The target is a CDI immunity protein domain-containing protein from Bacillales.

Target sequence: MQSRKEEFEDFYEIFEQKNLKKNFIVIVLGQFVFNYDFIDILKGFLKEDVERRDTIGVVYSDEFDKNDEEYFGENKVLFYYGTDEDWEDIVTHEELCNYLEAACDFYIEKHPEHTEDTEKLLLKIKAKYNVKD

Starting minibinder sequence: SEEEREEEIRVYQKLVEFFEKLLEKLIERLAENGRLFGAGSPEVQDEIRMIKFVVLLIEFFEKRIQQ

The predicted pose of the binder on its target:
Amino acid sequence: MQSRKEEFEDFYEIFEQKNLKKNFIVIVLGQFVFNYDFIDILKGFLKEDVERRDTIGVVYSDEFDKNDEEYFGENKVLFYYGTDEDWEDIVTHEELCNYLEAACDFYIEKHPEHTEDTEKLLLKIKAKYNVKD
Amino acid sequence: SEEEREEEIRVYQKLVEFFEKLLEKLIERLAENGRLFGAGSPEVQDEIRMIKFVVLLIEFFEKRIQQ
Repeated sequence: MQSRKEEFEDFYEIFEQKNLKKNFIVIVLGQFVFNYDFIDILKGFLKEDVERRDTIGVVYSDEFDKNDEEYFGENKVLFYYGTDEDWEDIVTHEELCNYLEAACDFYIEKHPEHTEDTEKLLLKIKAKYNVKD
Repeated sequence: SEEEREEEIRVYQKLVEFFEKLLEKLIERLAENGRLFGAGSPEVQDEIRMIKFVVLLIEFFEKRIQQ
């Protein structure tokens, strides 16, 4: 049985191979894959209502009015990990789909019984943002 | 390149510093959550899972610095 350290190494390498370099997004998705119900997390991405705590979370800019100080741009999603406001990464909806696809590829490899559900949710998220594959 | 590797190491060193500070905060929160909610509470169990993952991240990036 592969150790959790070895699993995270494999997880991280998938993102490296795809040239997906924003570490806080990879770290947040790793926490979601290893310690959360990842299918429920994907449902959250589809609804733009993803798990959010004071130490880990995903924030969609479109929850703010464009004139709000907290608004951080059109089609933007913020990932944070920890309590320090300077340690976060922001992506577009298209970039989000690239990171989610990589996380889904890992998840399906480790949990093949969830392949259909994972693929269906990923396709719906891509369709929502007009991302082709 | 050697320049790309050096920048990568600097990024990993910053991440380790960040996670070490976060770990200190999480340990303080664990003690407080134990007092507020009890040692077997969902709040404490969630904190333990977070702490374990942060420890894993520190070890992972320290290994990357050495490689």

All structures and binding effects here are inferred by computation, not observed in experiments.

The starting design is the first template, the binder on which substitutions are made. Its R49 grazes target Q31 and N35, V54 rests on Y81, L56 meets R4 and F8, and R64 lies against Y12 while pairing with E16. With R49->Q, V54->M, L56->E and R64->S, would it lose grip on the target?

Result: Yes, its predicted grip loosens greatly, and the template stays. No reliable pose emerges. Placing a charge beside target F8 and removing the salt bridge to E16 are both plausible costs.

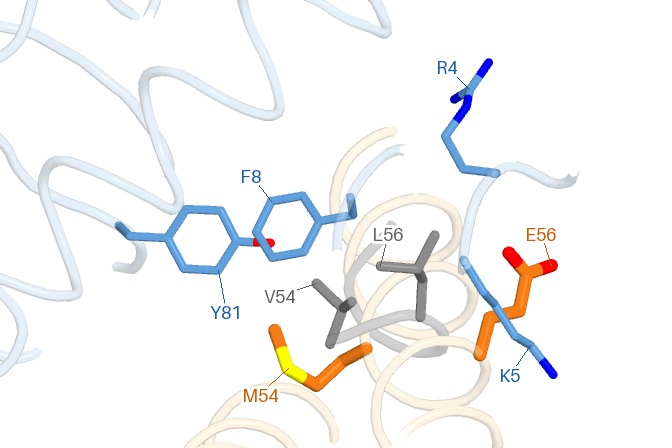
Binder L56->E and V54->M near target R4, K5, F8 and Y81, with old side chains gray, new ones orange and target residues blue. These views use one predicted model apiece and draw its polar contacts as dashes; the text follows the consensus of the predictions, so the two can differ.

Binder R29 forms a salt bridge with target D54, M50 touches T55 and Y81, F53 sits on F8, G30 and Q31, and F60 covers F8, E9 and Y12. Will R29->S, M50->Y, F53->W and F60->V let the binder engage more strongly?

Result: No, less strongly in the prediction. Binder Y50 hydrogen-bonds to target T55 and W53 reaches F34 and N35, but S29 loses the salt bridge and the small V60 leaves Y12. These losses may outweigh the gains.

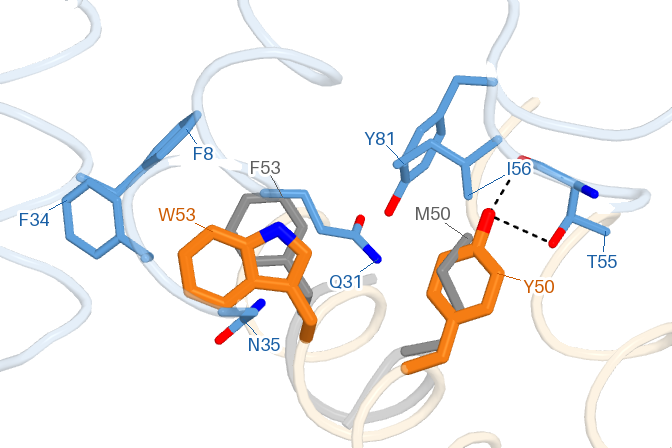
Binder F53->W and M50->Y near target F8, Q31, F34, N35, T55 and Y81.

Binder K25 hydrogen-bonds to target T83, and M50 lies on T55 and Y81. Should K25->F with M50->F be considered a gain-of-binding variant?

Result: Yes, it is predicted to gain binding and becomes the template. Binder F25 rests on target T83, while F50 keeps methionine's partners and adds Q31 and I56. Binder E47 replaces D46 in pairing with target R53. The rigid rings probably bury more surface, though their contributions cannot be separated.

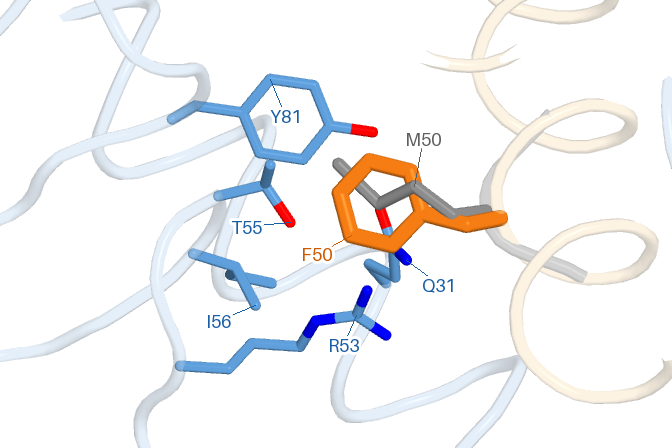
Binder M50->F near target Q31, R53, T55, I56 and Y81.

In the new template, L22 touches target Y81 and G82, while Q66 has no lasting partner. Do L22->F and Q66->A make this a weaker binder?

Result: No, predicted binding is essentially unchanged, and neither substitution is kept. Binder F22 also reaches target T55 and W87, and A66 stays out of contact. Position 22 seems to have room for a ring without needing one.

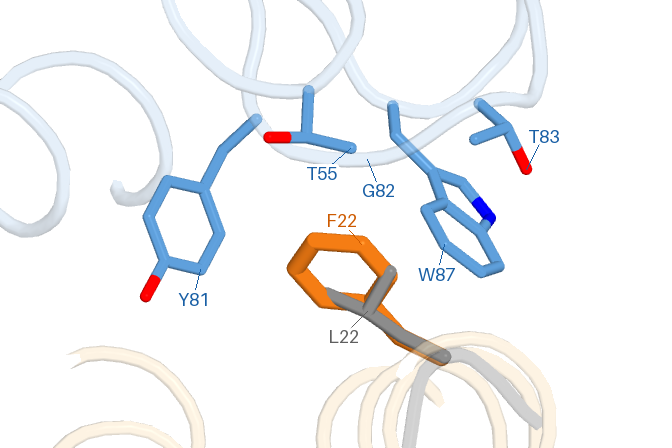
Binder L22->F near target T55, Y81, G82, T83 and W87.

Binder L15 lies against target N23 and F24, F53 against F8, G30, Q31 and F34, and L56 against R4 and F8, while R64 engages Y12 and E16. How would you characterise the impact of L15->M, F53->Y, L56->Y and R64->W on the bound state?

Result: The modelled bound state is severely destabilised, with no dependable pose. Larger rings may crowd the helical face around target F8, and tryptophan cannot replace arginine's charge opposite E16.

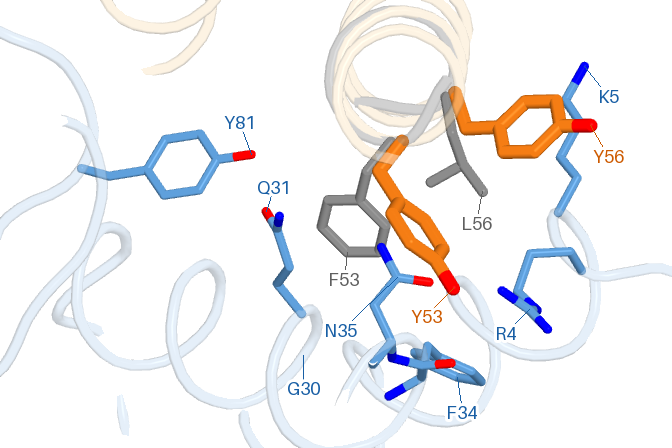
Binder F53->Y and L56->Y laid onto the template's pose, near target R4, K5, G30, Q31 and F34.

Binder L15 contacts target N23 and F24, and F60 spans F8, E9 and Y12. Is L15->H with F60->L an upgrade?

Result: No, it is a large predicted downgrade. Binder H15 only brushes its target neighbours, whereas L60 keeps all of phenylalanine's partners. Polar histidine may suit target F24 poorly, and leucine may cover the aromatic patch less fully than a ring does.

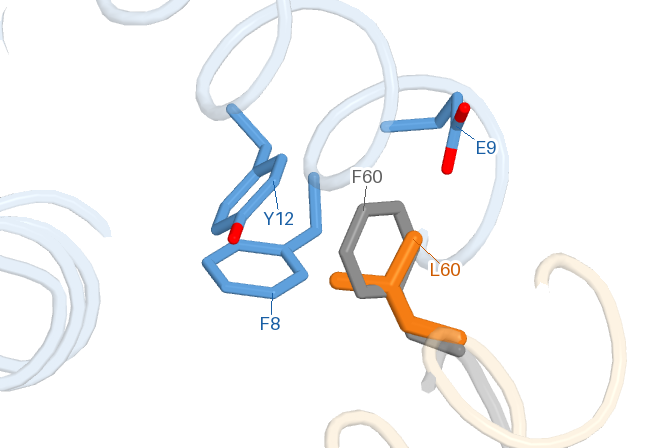
Binder F60->L near target F8, E9 and Y12.

Binder F19 nestles against target I27 and Y81, and L22 against Y81 and G82. If the F19->P, L22->F variant were made, would its grip slip?

Result: Yes, the computed grip is far looser. Binder F22 adds target T55, but P19 holds no contact. Since L22->F was tolerated earlier, proline is the likely cause: it lacks a backbone NH and can distort the first helix.

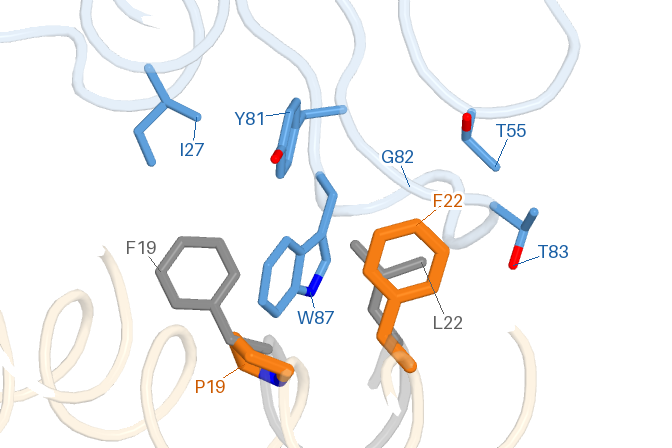
Binder L22->F and F19->P near target I27, T55, Y81 and G82.

Binder F53 and F60 both touch target F8, with F53 extending to G30, Q31 and F34, and F60 to E9 and Y12. Will F53->Y and F60->A strengthen engagement?

Result: No, predicted engagement is much weaker, and no trustworthy pose is found. Alanine probably leaves the target's aromatic patch uncovered, while tyrosine brings a hydroxyl that may be costly to bury.

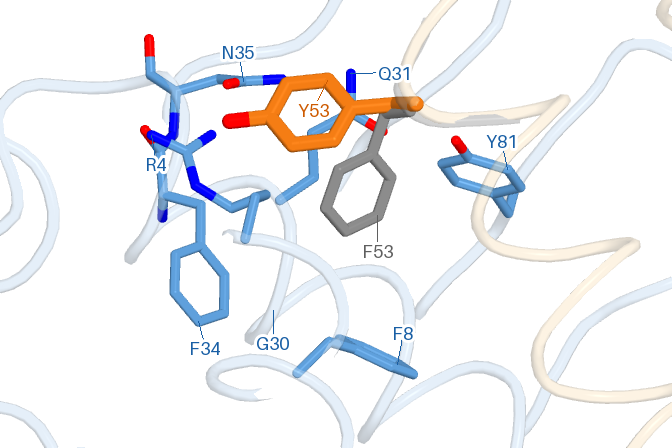
Binder F53->Y laid onto the template's pose, near target F8, G30, Q31 and F34.

Binder F19 meets target I27 and Y81, and F60 meets F8, E9 and Y12. Does F19->W with F60->S count as a gain-of-binding variant?

Result: No, it is predicted to lose a great deal of binding, and its placement is uncertain. Serine removes the nonpolar cover at binder position 60, and tryptophan may be too bulky at 19.

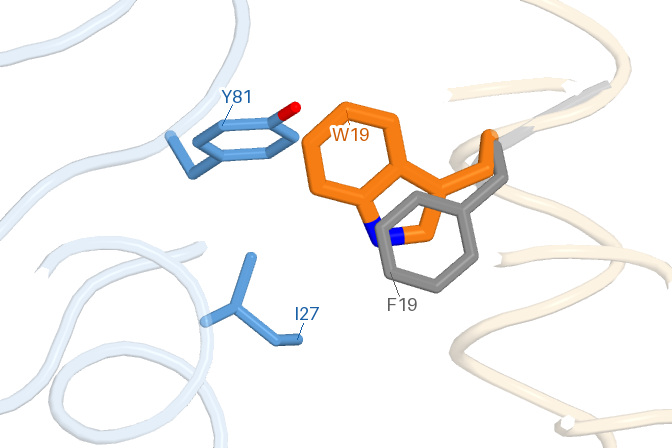
Binder F19->W laid onto the template's pose, near target I27 and Y81.

Binder F25 rests on target T83, and F61 on Y12 and I27. Do F25->L and F61->K weaken the binder?

Result: Yes, it is much weaker in the model. Binder L25 only skims target T83, and K61 hydrogen-bonds to Y12 but leaves I27. One polar bond seems a poor exchange for the packing of both rings.

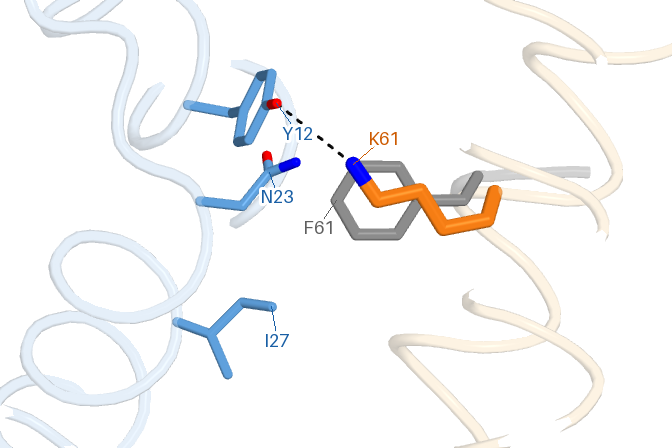
Binder F61->K near target Y12, N23 and I27.

Binder F18 sits among target F24, Y81, G82 and W87, E47 pairs with R53, E59 grazes K5, and F61 covers Y12 and I27. What do F18->Y, E47->D, E59->Q and F61->M do to the bound state?

Result: The predicted bound state is heavily destabilised. The binder shifts, and none of the new residues keeps a stable contact. An added hydroxyl in the target's aromatic cluster or the missing ring at binder position 61 could be responsible, but the shift obscures the cause.

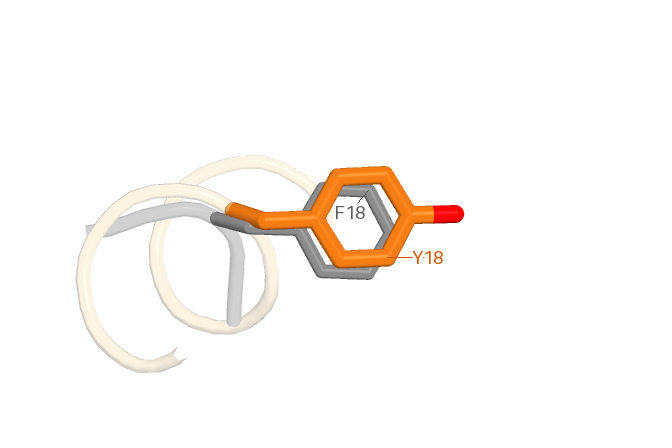
Binder F18->Y, with the old binder laid onto the new pose and no target residue close enough to draw.

Binder R29 pairs with target D54 but lies near the similarly charged R53, and R49 just reaches N35. Is R29->F with R49->I an upgrade?

Result: No, a predicted downgrade. Binder I49 settles against target N35, but F29 finds no partner. As with R29->S, the salt bridge disappears, suggesting that it is worth keeping despite the nearby positive charge.

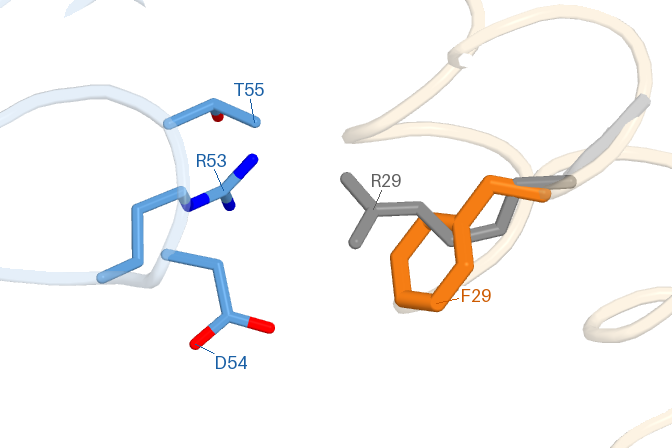
Binder R29->F near target R53, D54 and T55.

Binder F19 touches target I27 and Y81, F50 spans Q31, T55, I56 and Y81, F53 lies on F8, G30, Q31 and F34, and K63 pairs with E9. Would F19->V, F50->L, F53->Y and K63->R loosen the grip?

Result: Yes, the predicted grip loosens sharply. Binder V19 loses contact and L50 retains only target Y81. Binder Y53 hydrogen-bonds to the backbone of target I27 and Q31, while R63 keeps E9 but approaches the positive K5. Reduced packing probably outweighs the new hydrogen bonds.

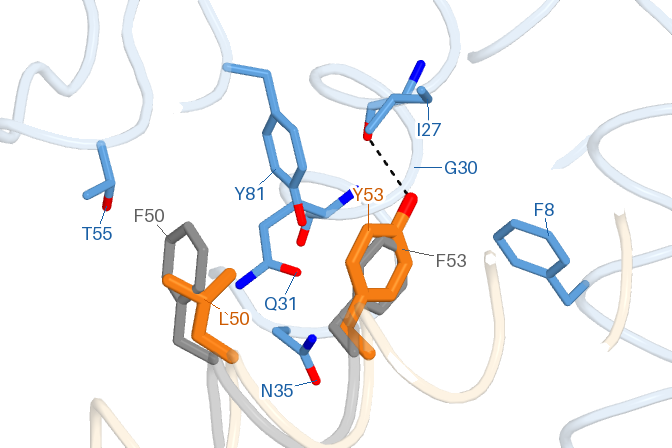
Binder F53->Y and F50->L near target F8, I27, G30, Q31, T55 and Y81.

Binder F50 covers target Q31, T55, I56 and Y81, and L57 fits among F8, I27 and Y81. Will F50->I and L57->W give stronger engagement?

Result: No, the computed engagement is far weaker. Binder I50 makes only glancing contacts. Binder W57 trades target Y81 for Y12, and binder F61 loses target I27. Isoleucine may underfill its site while tryptophan crowds its neighbours.

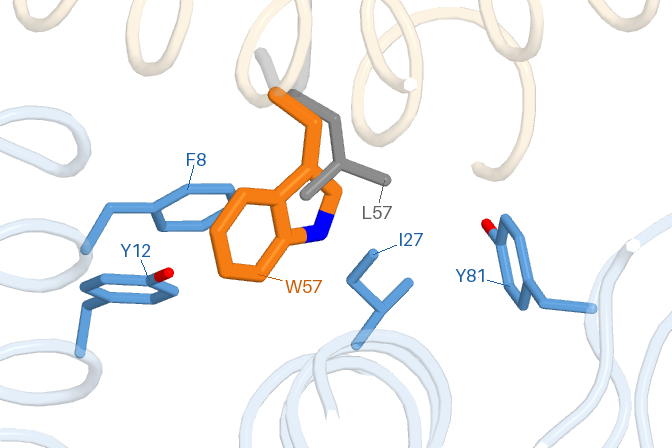
Binder L57->W near target F8, Y12, I27 and Y81.

Binder F18 contacts target F24, Y81, G82 and W87, F19 touches I27 and Y81, R49 grazes N35, and V55 has no regular partner. Should F18->I, F19->S, R49->Q and V55->I be considered a gain-of-binding variant?

Result: Yes, it gains predicted binding, and all four substitutions enter the template. Binder I18 keeps target F24, Y81 and W87, S19 hydrogen-bonds to Y81, and Q49 lies against N35, while binder I55 makes no steady contact. Binder L22 and F25 now reach target T55, as F50 trades it for R53. Smaller side chains may let the first helix settle differently, with serine offering a polar bond that proline and valine could not, but no substitution is isolated.

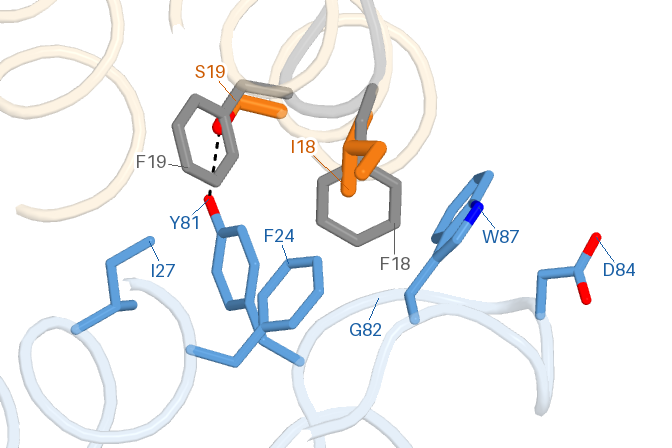
Binder F18->I and F19->S near target F24, I27, Y81 and W87.

In this template, F25 rests on target T55 and T83, L57 on F8, I27 and Y81, F60 on F8, E9 and Y12, and F61 on Y12 and I27. Do F25->Y, L57->Y, F60->L and F61->T make a weaker binder?

Result: Yes, a far weaker one by prediction. Binder Y25 adds a hydrogen bond to target D54 and L60 keeps its partners, but Y57 leaves F8 and Y81, and T61 loses contact. The second helix's nonpolar fit is probably disrupted.

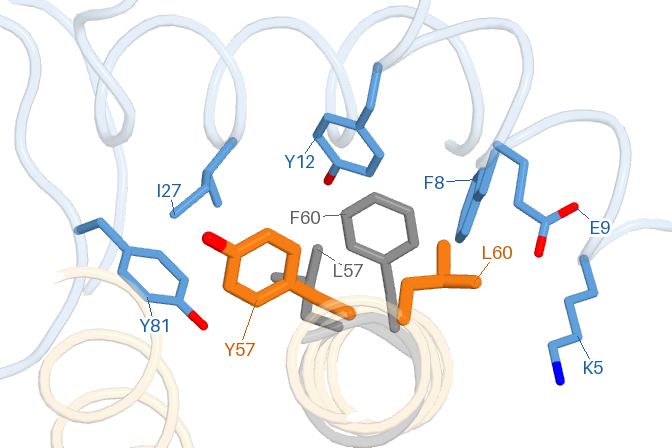
Binder F60->L and L57->Y near target F8, E9, Y12, I27 and Y81.

The best design carries F18->I, F19->S, K25->F, R49->Q, M50->F and V55->I. It has a confidently modelled interface and is predicted to bind far better than the start.

Final sequence: SEEEREEEIRVYQKLVEISEKLLEFLIERLAENGRLFGAGSPEVQDEIQFIKFVILLIEFFEKRIQQ

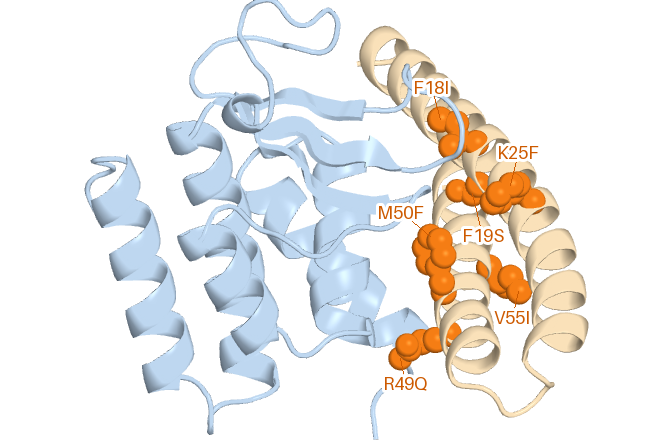
The whole final complex, with the target pale blue, the binder pale orange and side chains that differ from the start as orange spheres.

The predictions favor a largely nonpolar binder face over target F8, Y12, F24, I27 and Y81, though substitutions came in groups and single-position preferences remain inferences. On the binder's second helix, they favor phenylalanine at 50 against target Q31 and I56, at 53 against F8, G30 and Q31, and at 60 and 61 around Y12. Leucines at binder 56 and 57 complete the cover of target F8.

On the first helix, they favor aliphatic L15 and I18 against target F24, a small hydrogen-bonding S19 beside Y81, leucine or phenylalanine at binder 22, and F25 over target T55 and T83. Around the edges, the best design pairs binder R29, D46, K63 and R64 with target D54, R53, E9 and E16 respectively, and sets Q49 against N35.

The predictions argue against proline within the first helix, large rings at binder 56 or 57, tyrosine at 53, smaller or polar replacements at 60 and 61, aliphatic residues at 50, and losing the arginines at 29 and 64. Added hydrogen bonds do not rescue variants that also give up packing on the second helix.